A tyrosine on one of the target's strands is the landmark of this binding site, which also takes in a short stretch of helix and nearby loops. The target is a PDZ domain-containing protein from Verrucomicrobiota, possibly a single domain of it, and the binder is a 63-residue minibinder. All structures and binding effects here are computed predictions, not measurements.

Target sequence: MSLLIRRAGAQQTVSLRLVPERDFFNAELIRQKLGLQVQELTRELATSMGLPFFGGFVVADVDKDSPAAEARMEKYFVVRGVDNQPARDLVELGRLVHAKRAGESVRLNVIAPPKRGSFGGFREGSVPVKLK

Starting binder: SEGARMDAIIRAFAIKDRAARSIAERGEPDQELLRELRALPERSGLDYTIRVTREGVALTIRN

Backbone model:
């Protein structure tokens, strides 16, 4: 398929962006690179889960024996960005993770839920995860 | 349990989003995904309504 693209004064590849970025930078890429199964934390999902915030990506599960598991990522963590760069959608999250090579680490910016029986609230932090 | 309920909520929204993508891409929702979404309350104890429109799929979870 051919596309007519307007360029801002720079040479670009104009004809071969037929696949939407979301088909490449998606939840499957995140799972392949890190072992995290994530779901976009929309306002509707956050409300349904009883969370006092929305945005980012909730961890639905962590693959056994994955980089995320070794880094001690847990279900229900919320990923907000990578290396202090916020990710507003799965495309941006995937791009940030894809920019690193296997064996390099990314720091996932996270919000962790309070522990059961804990008087603390949600905890912000970062988790270094080595890519596969 | 609360964990099982949370897992089911997250799964329901994941299925809903995939069905919504089918509308955007093919003009109609994937019927298998809708079937799965309608069946999930029986297995999970969730209670929700599903609305399908030209613009997407929406869930309203009842407490």
């Amino acid at each position: 398929m051919s596309l007519l693209i307007r360029r801002a004064g720079a040479q670009q590849t104009v004809s071969l962006r037929l696949v939407p970025e979301r088909d490449f930078f998606n939840a499957e890429l995140i799972r392949q690179k890190l072992g995290l199964q994530v779901q976009e934390l929309t306002r509707e999902l956050a409300t349904s889960m009883g969370l006092p915030f929305f945005g980012g990506f909730v961890v639905a599960d962590v693959d056994k024996d994955s980089p995320a598991a070794e880094a001690r990522m847990e279900k229900y963590f919320v990923v907000r960005g990578v290396d202090n760069q916020p990710a507003r959608d799965l495309v941006e999250l995937g791009r940030l993770v894809h920019a690193k090579r296997a064996g390099e680490s990314v720091r996932l910016n996270v919000i962790a839920p309070p522990k059961r029986g804990s008087f603390g609230g949600f905890r912000e932090g970062s988790v270094p995860v080595k890519l596969k | 349990s609360e964990g099982a309920r949370m897992d089911a909520i997250i799964r329901a929204f994941a299925i809903k989003d995939r069905a919504a993508r089918s509308i955007a891409e093919r003009g109609e929702p994937d019927q298998e995904l809708l079937r799965e979404l309608r069946a999930l309350p029986e297995r999970s104890g969730l209670d929700y309504t599903i609305r399908v429109t030209r613009e997407g799929v929406a869930l309203t979870i009842r407490n």

The binder's first helix lies across the site, with Met6 and Ile10 against target Met49 and Tyr76, and Ile9 and Phe13 along the target helix. Every mutation is made in the binder, on the running best, and judged against it.

## Mutant 1: p.Ile10Phe and p.Phe13Ala

Ile10 packs against target Gln39, Met49, Val58 and Tyr76, and Phe13 against target Glu44, Leu45 and Ser48. Replacing both brings a large predicted loss, with no reliable bound structure. Crowding at position 10 or lost surface at position 13 could each be responsible.

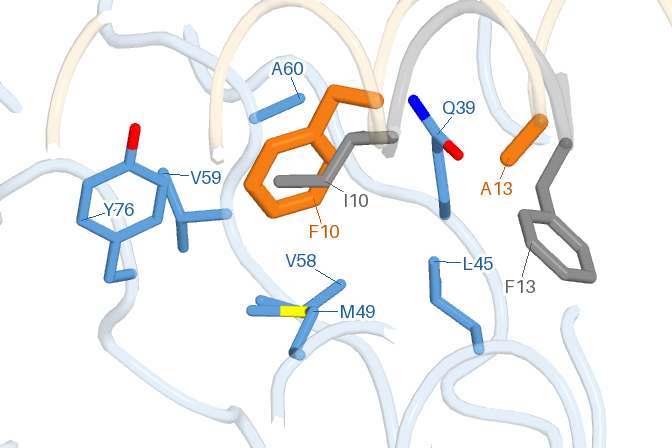
p.Ile10Phe and p.Phe13Ala, with old side chains in gray, new ones in orange, and target residues including Gln39, Leu45, Met49 and Tyr76 in blue. Throughout, dashed lines are the polar contacts of just the one model drawn; a bond that most other predictions lack is treated as absent in the text.

## Mutant 2: p.Ile9Val

Ile9 rests on target Ser48. The valine mutant ranks lower. It still touches Ser48, but with one carbon fewer it probably covers the target helix less well.

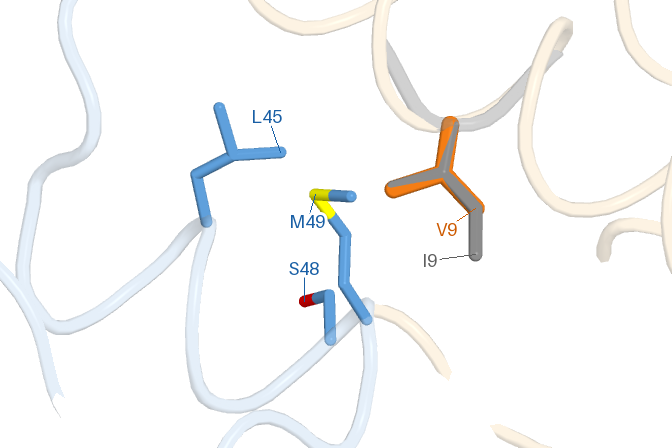
p.Ile9Val beside target Leu45, Ser48 and Met49.

## Mutant 3: p.Ile10Val

Here Ile10, seated among target Gln39, Met49, Val58 and Tyr76, is shortened on its own. The mutant is expected to be a much weaker binder and cannot be placed with confidence. Valine likely leaves this largely nonpolar pocket underfilled.

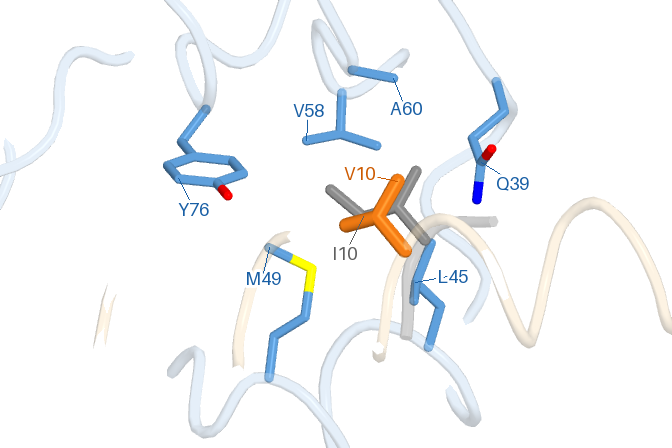
p.Ile10Val among target Gln39, Met49, Val58 and Tyr76.

## Mutant 4: p.Phe13Glu

The Phe13 ring covers target Glu44, Leu45 and Ser48. Glutamate is predicted to impair binding severely, and no dependable complex emerges. Losing the ring's broad surface is the likely cause, perhaps compounded by repulsion from Glu44.

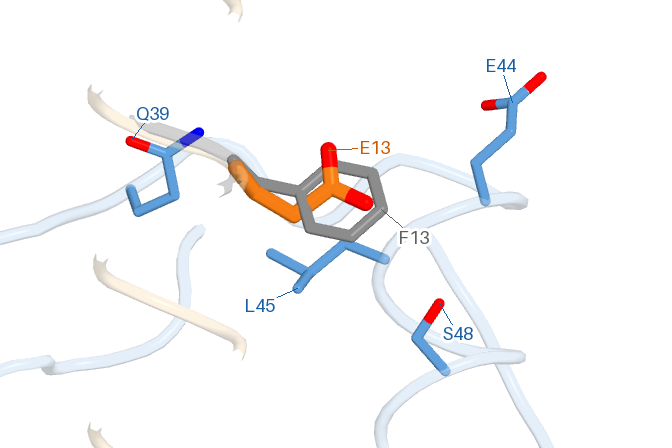
p.Phe13Glu laid onto the earlier pose, near target Glu44, Leu45 and Ser48.

## Mutant 5: p.Asp17Tyr

Asp17, further along the binder helix, hydrogen-bonds to target Gln39. With tyrosine there, the design ranks far lower and its placement is uncertain. The bulky ring may not fit, although the contacts do not establish this.

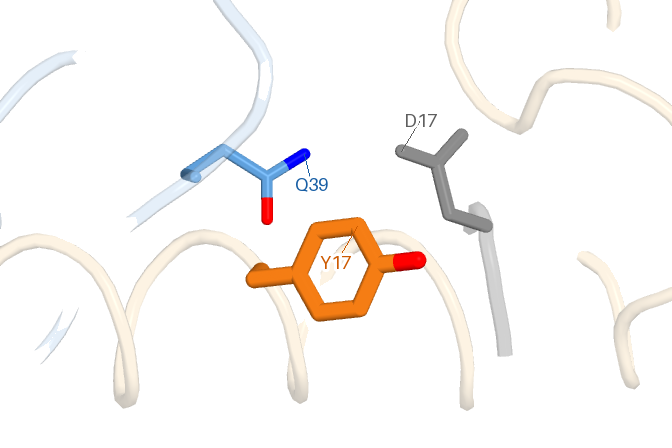
p.Asp17Tyr laid onto the earlier pose, near target Gln39.

## Mutant 6: p.Glu2Tyr and p.Met6Trp

Glu2 has no stable contact with the target, while Met6 lies against target Met49 and Tyr76. The pair gives a predicted gain and becomes the running best.

Tyr2 also stays clear of the target. Trp6 keeps the methionine's partners, reaches target Leu51 and hydrogen-bonds to the Met49 backbone. Its indole offers both a wide nonpolar face and an NH donor, making it the likelier contributor, though neither mutation is tested alone.

Elsewhere, Ile9 now touches target Met49, and Ile10 gains a backbone hydrogen bond with target Gln39. Asp17 loses its bond to Gln39, which therefore seems dispensable. Binder Glu25 gives up both a salt bridge with target Arg22 and an unfavorable approach to target Asp23.

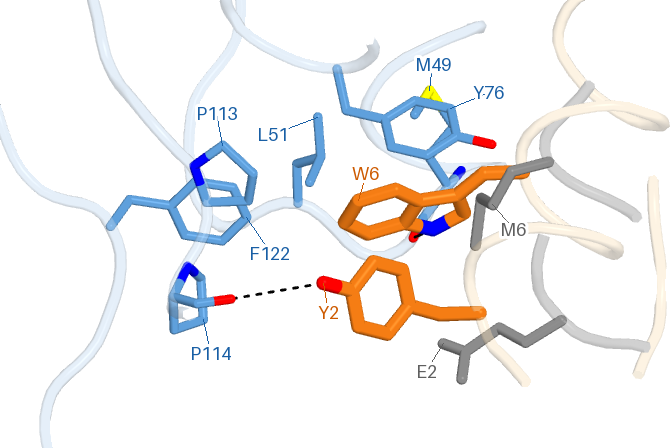
p.Met6Trp and p.Glu2Tyr, with target residues including Met49, Leu51 and Tyr76.

## Mutant 7: p.Phe13Leu

Leucine replaces the ring lying on target Glu44, Leu45 and Ser48. A large predicted loss follows, without a trustworthy binding position. Nonpolar character alone appears insufficient here, and the size and flatness of phenylalanine probably matter.

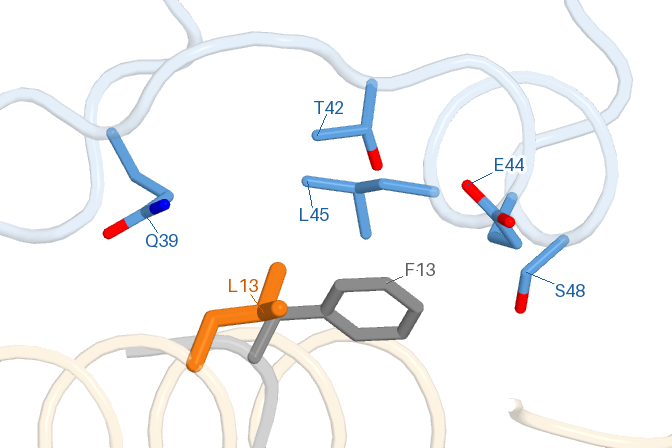
p.Phe13Leu near target Glu44, Leu45 and Ser48.

## Mutant 8: p.Ile9Leu and p.Leu59Tyr

Ile9 touches target Ser48 and Met49, whereas Leu59, on the binder's second strand, has no steady partner. This mutant is expected to be a weaker binder. Leu9 keeps the same neighbors, and Tyr59 finds none.

Phe13 loses contact with target Ser48, Ile10 trades its backbone bond with target Gln39 for packing, Asp17 bonds to Gln39 again, and Glu25 returns toward the like charge of target Asp23. The helix may sit slightly differently, but either mutation could be the cause.

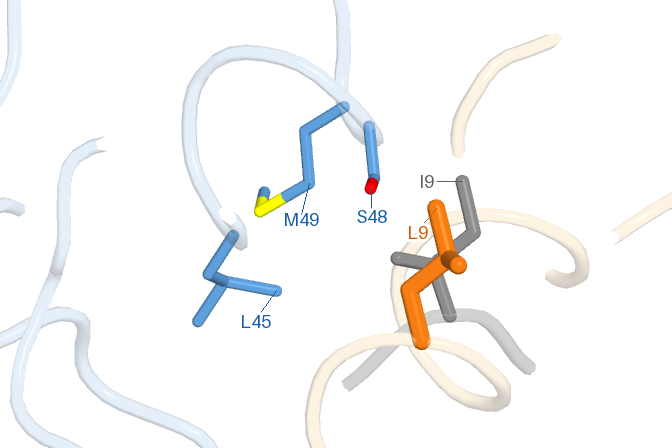
p.Ile9Leu beside target Leu45, Ser48 and Met49.

## Mutant 9: p.Ala14Val and p.Ala58Met

Ala14 only grazes target Gln39, and binder Ala58 makes no lasting contact. The design ranks about level with the running best, and neither mutation is kept. Val14 packs against Gln39, while Met58 remains unengaged. Asp17 regains its bond to Gln39 as Ile10 loses its own, so the changes may offset each other.

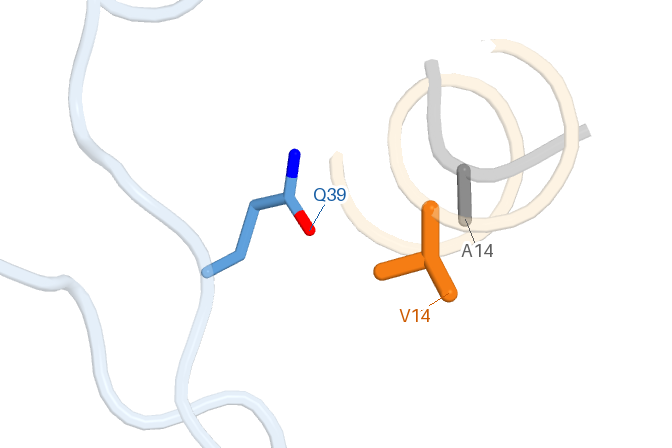
p.Ala14Val next to target Gln39.

## Mutant 10: p.Ile10Arg

Ile10 contacts target Met49, Val58 and Tyr76, with a backbone hydrogen bond to Gln39. Arginine is predicted to impair binding greatly, leaving no credible bound arrangement. Burying a large charged group among these nonpolar side chains is probably too costly.

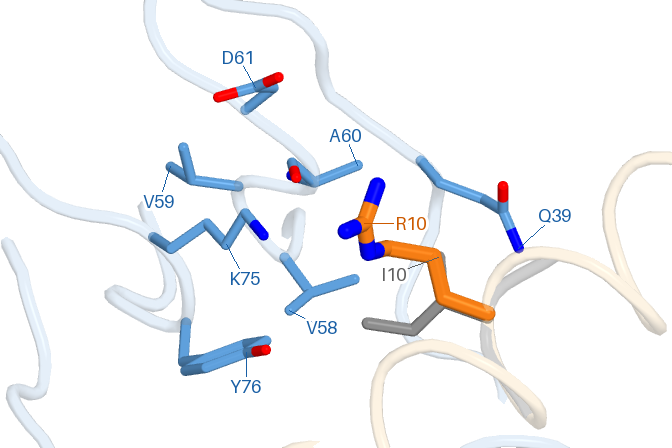
p.Ile10Arg laid onto the earlier pose, near target Gln39, Val58 and Tyr76.

## Mutant 11: p.Asp7Leu

Asp7 forms a salt bridge with target Lys75, and both hydrogen-bonds to and packs against target Tyr76. Predicted binding is essentially unchanged with leucine, so Asp7 stays. Leu7 retains only the Tyr76 packing, while at target Gln39 the Ile10 backbone bond gives way to packing and an Asp17 bond. Nonpolar contact may compensate for the lost polar pairs.

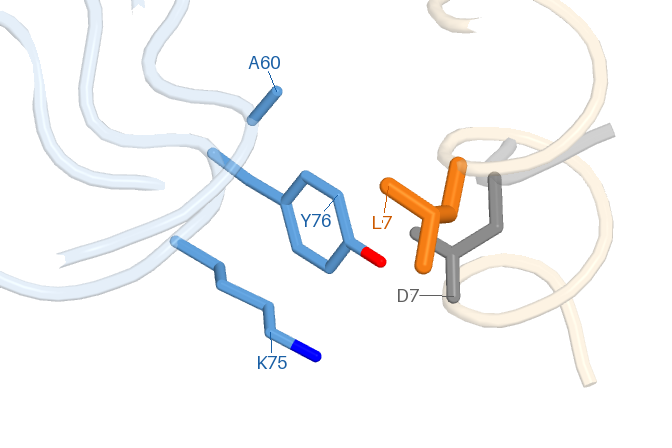
p.Asp7Leu near target Ala60, Lys75 and Tyr76.

## Mutant 12: p.Ile10Met

Methionine takes the place of Ile10 against target Gln39, Met49, Val58 and Tyr76. The mutant ranks higher and is carried forward. Met10 preserves the backbone bond and the existing packing, and adds packing against target Gln39 and Ala60. A long, flexible, uncharged side chain seems to fill space that isoleucine and valine cannot reach, without arginine's charge.

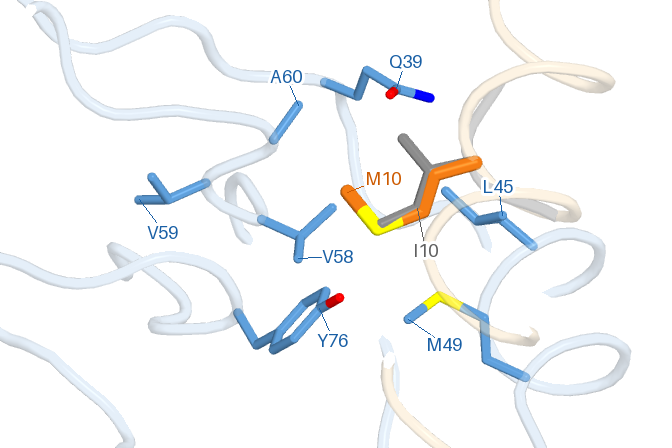
p.Ile10Met among target Gln39, Met49, Val58, Ala60 and Tyr76.

## Mutant 13: p.Ile61Leu

Ile61, on the binder's second strand, just brushes target Ser48. Leucine is predicted to improve binding and joins the running best. Leu61 packs against Ser48, plausibly because branching further from the backbone brings its methyl groups closer to the target helix.

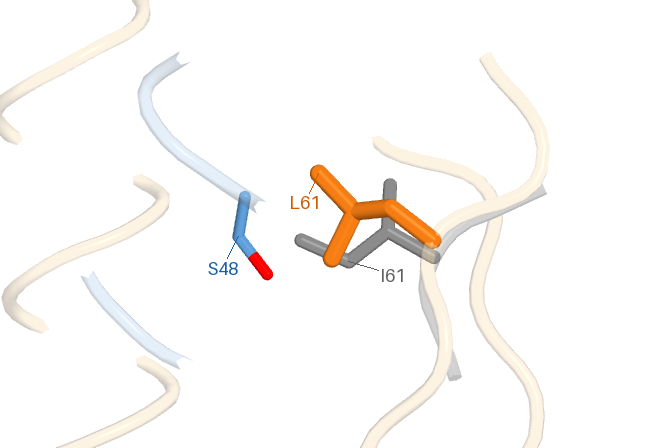
p.Ile61Leu next to target Ser48.

## Mutant 14: p.Phe13Lys

Phe13 still spans target Glu44, Leu45 and Ser48. The lysine mutant ranks far lower, and its complex cannot be modelled reliably. A positive charge could in principle pair with Glu44, but it apparently does not make up for the ring.

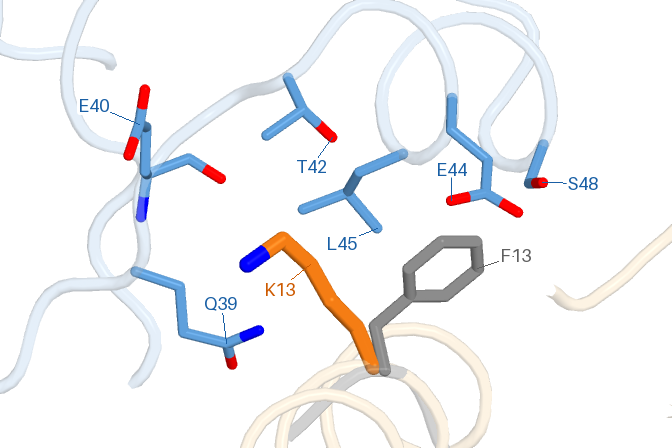
p.Phe13Lys laid onto the earlier pose, near target Glu44, Leu45 and Ser48.

## Mutant 15: p.Gly3Glu

Gly3 makes a backbone hydrogen bond with target Tyr76. Glutamate produces no clear predicted change and is not retained. Glu3 keeps that bond, packs against Tyr76 and forms a salt bridge with target Arg116. The added contacts may be too exposed to water to contribute much.

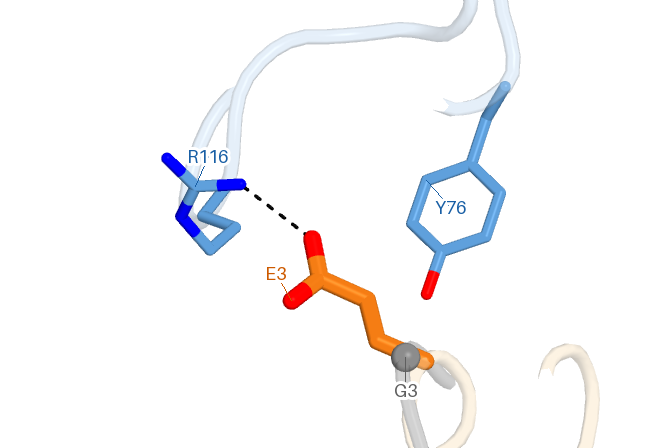
p.Gly3Glu with target Tyr76 and Arg116.

## Mutant 16: p.Ile9Phe

Ile9 sits against target Ser48 and Met49. With phenylalanine, the design is expected to be a far weaker binder, and no convincing complex forms in the model. The ring may be too large for the space between the binder and target helices.

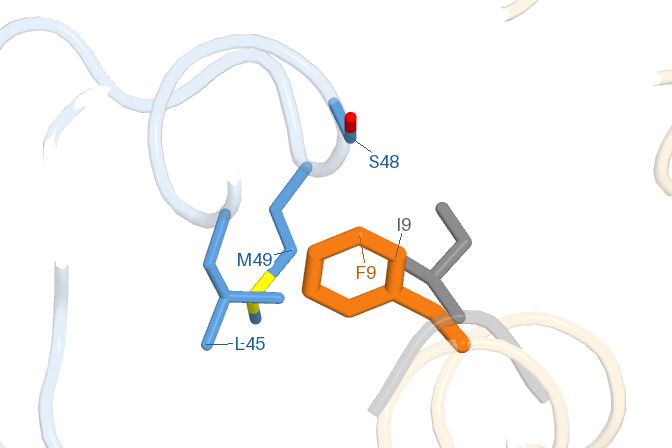
p.Ile9Phe laid onto the earlier pose, beside target Leu45, Ser48 and Met49.

## Mutant 17: p.Ile9Gln

The same isoleucine, touching target Ser48 and Met49, becomes glutamine. The predicted loss is large, and the binding position is unresolved. A polar amide probably suits this contact poorly. Taken with the other substitutions here, this suggests that both shape and nonpolar character count.

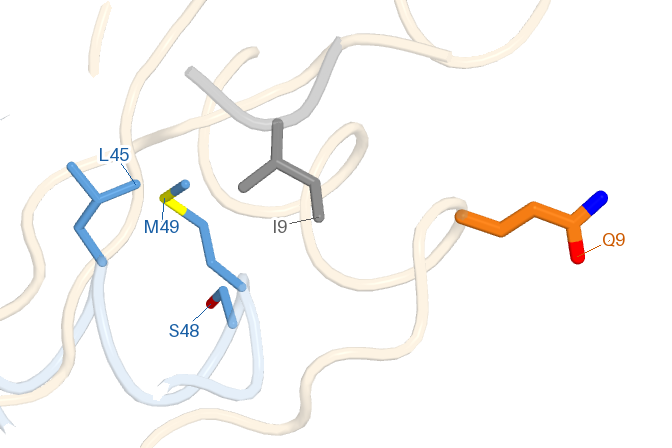
p.Ile9Gln laid onto the earlier pose, beside target Leu45, Ser48 and Met49.

## Mutant 18: p.Phe13Arg and p.Ala14Asn

Phe13 covers target Glu44, Leu45 and Ser48, and Ala14 lightly touches target Gln39. The double mutant ranks much lower and has no well-defined bound structure. Loss of the ring would fit the other results at position 13, but the asparagine's share is unknown.

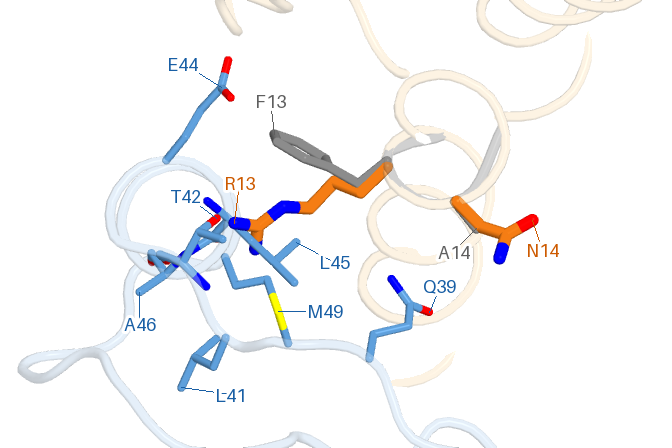
p.Phe13Arg and p.Ala14Asn laid onto the earlier pose, near target Gln39, Glu44 and Leu45.

## The final design and what the target wants

The best design overall is mutant 13, carrying p.Glu2Tyr, p.Met6Trp, p.Ile10Met and p.Ile61Leu. It ranks far higher than the start, with a confidently predicted interface. In that model, target Glu44 also forms a salt bridge with binder Lys16 and a hydrogen bond with the Leu59 backbone.

Final binder: SYGARWDAIMRAFAIKDRAARSIAERGEPDQELLRELRALPERSGLDYTIRVTREGVALTLRN

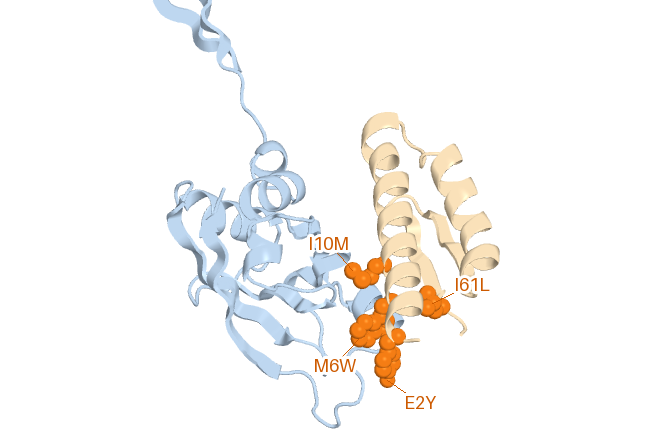
The final complex, with the target in pale blue, the binder in pale orange and the side chains that differ from the start as orange spheres.

The predictions favor a closely fitted nonpolar helix face built on binder positions 6, 9, 10 and 13. Position 10 does best with a long, flexible methionine reaching target Val58 and Ala60. Position 13 prefers phenylalanine over target Glu44, Leu45 and Ser48, and position 9 prefers isoleucine against Ser48 and Met49. Tryptophan at position 6, tested only alongside Tyr2, appears to suit target Met49, Leu51 and Tyr76. Leucine at position 61 extends the contact with target Ser48.

The predictions argue against charged or shortened side chains at positions 10 and 13, smaller, aromatic or polar ones at position 9, and tyrosine at position 17. Salt bridges from positions 3 and 7 make little predicted difference, so the fit of the nonpolar face deserves priority.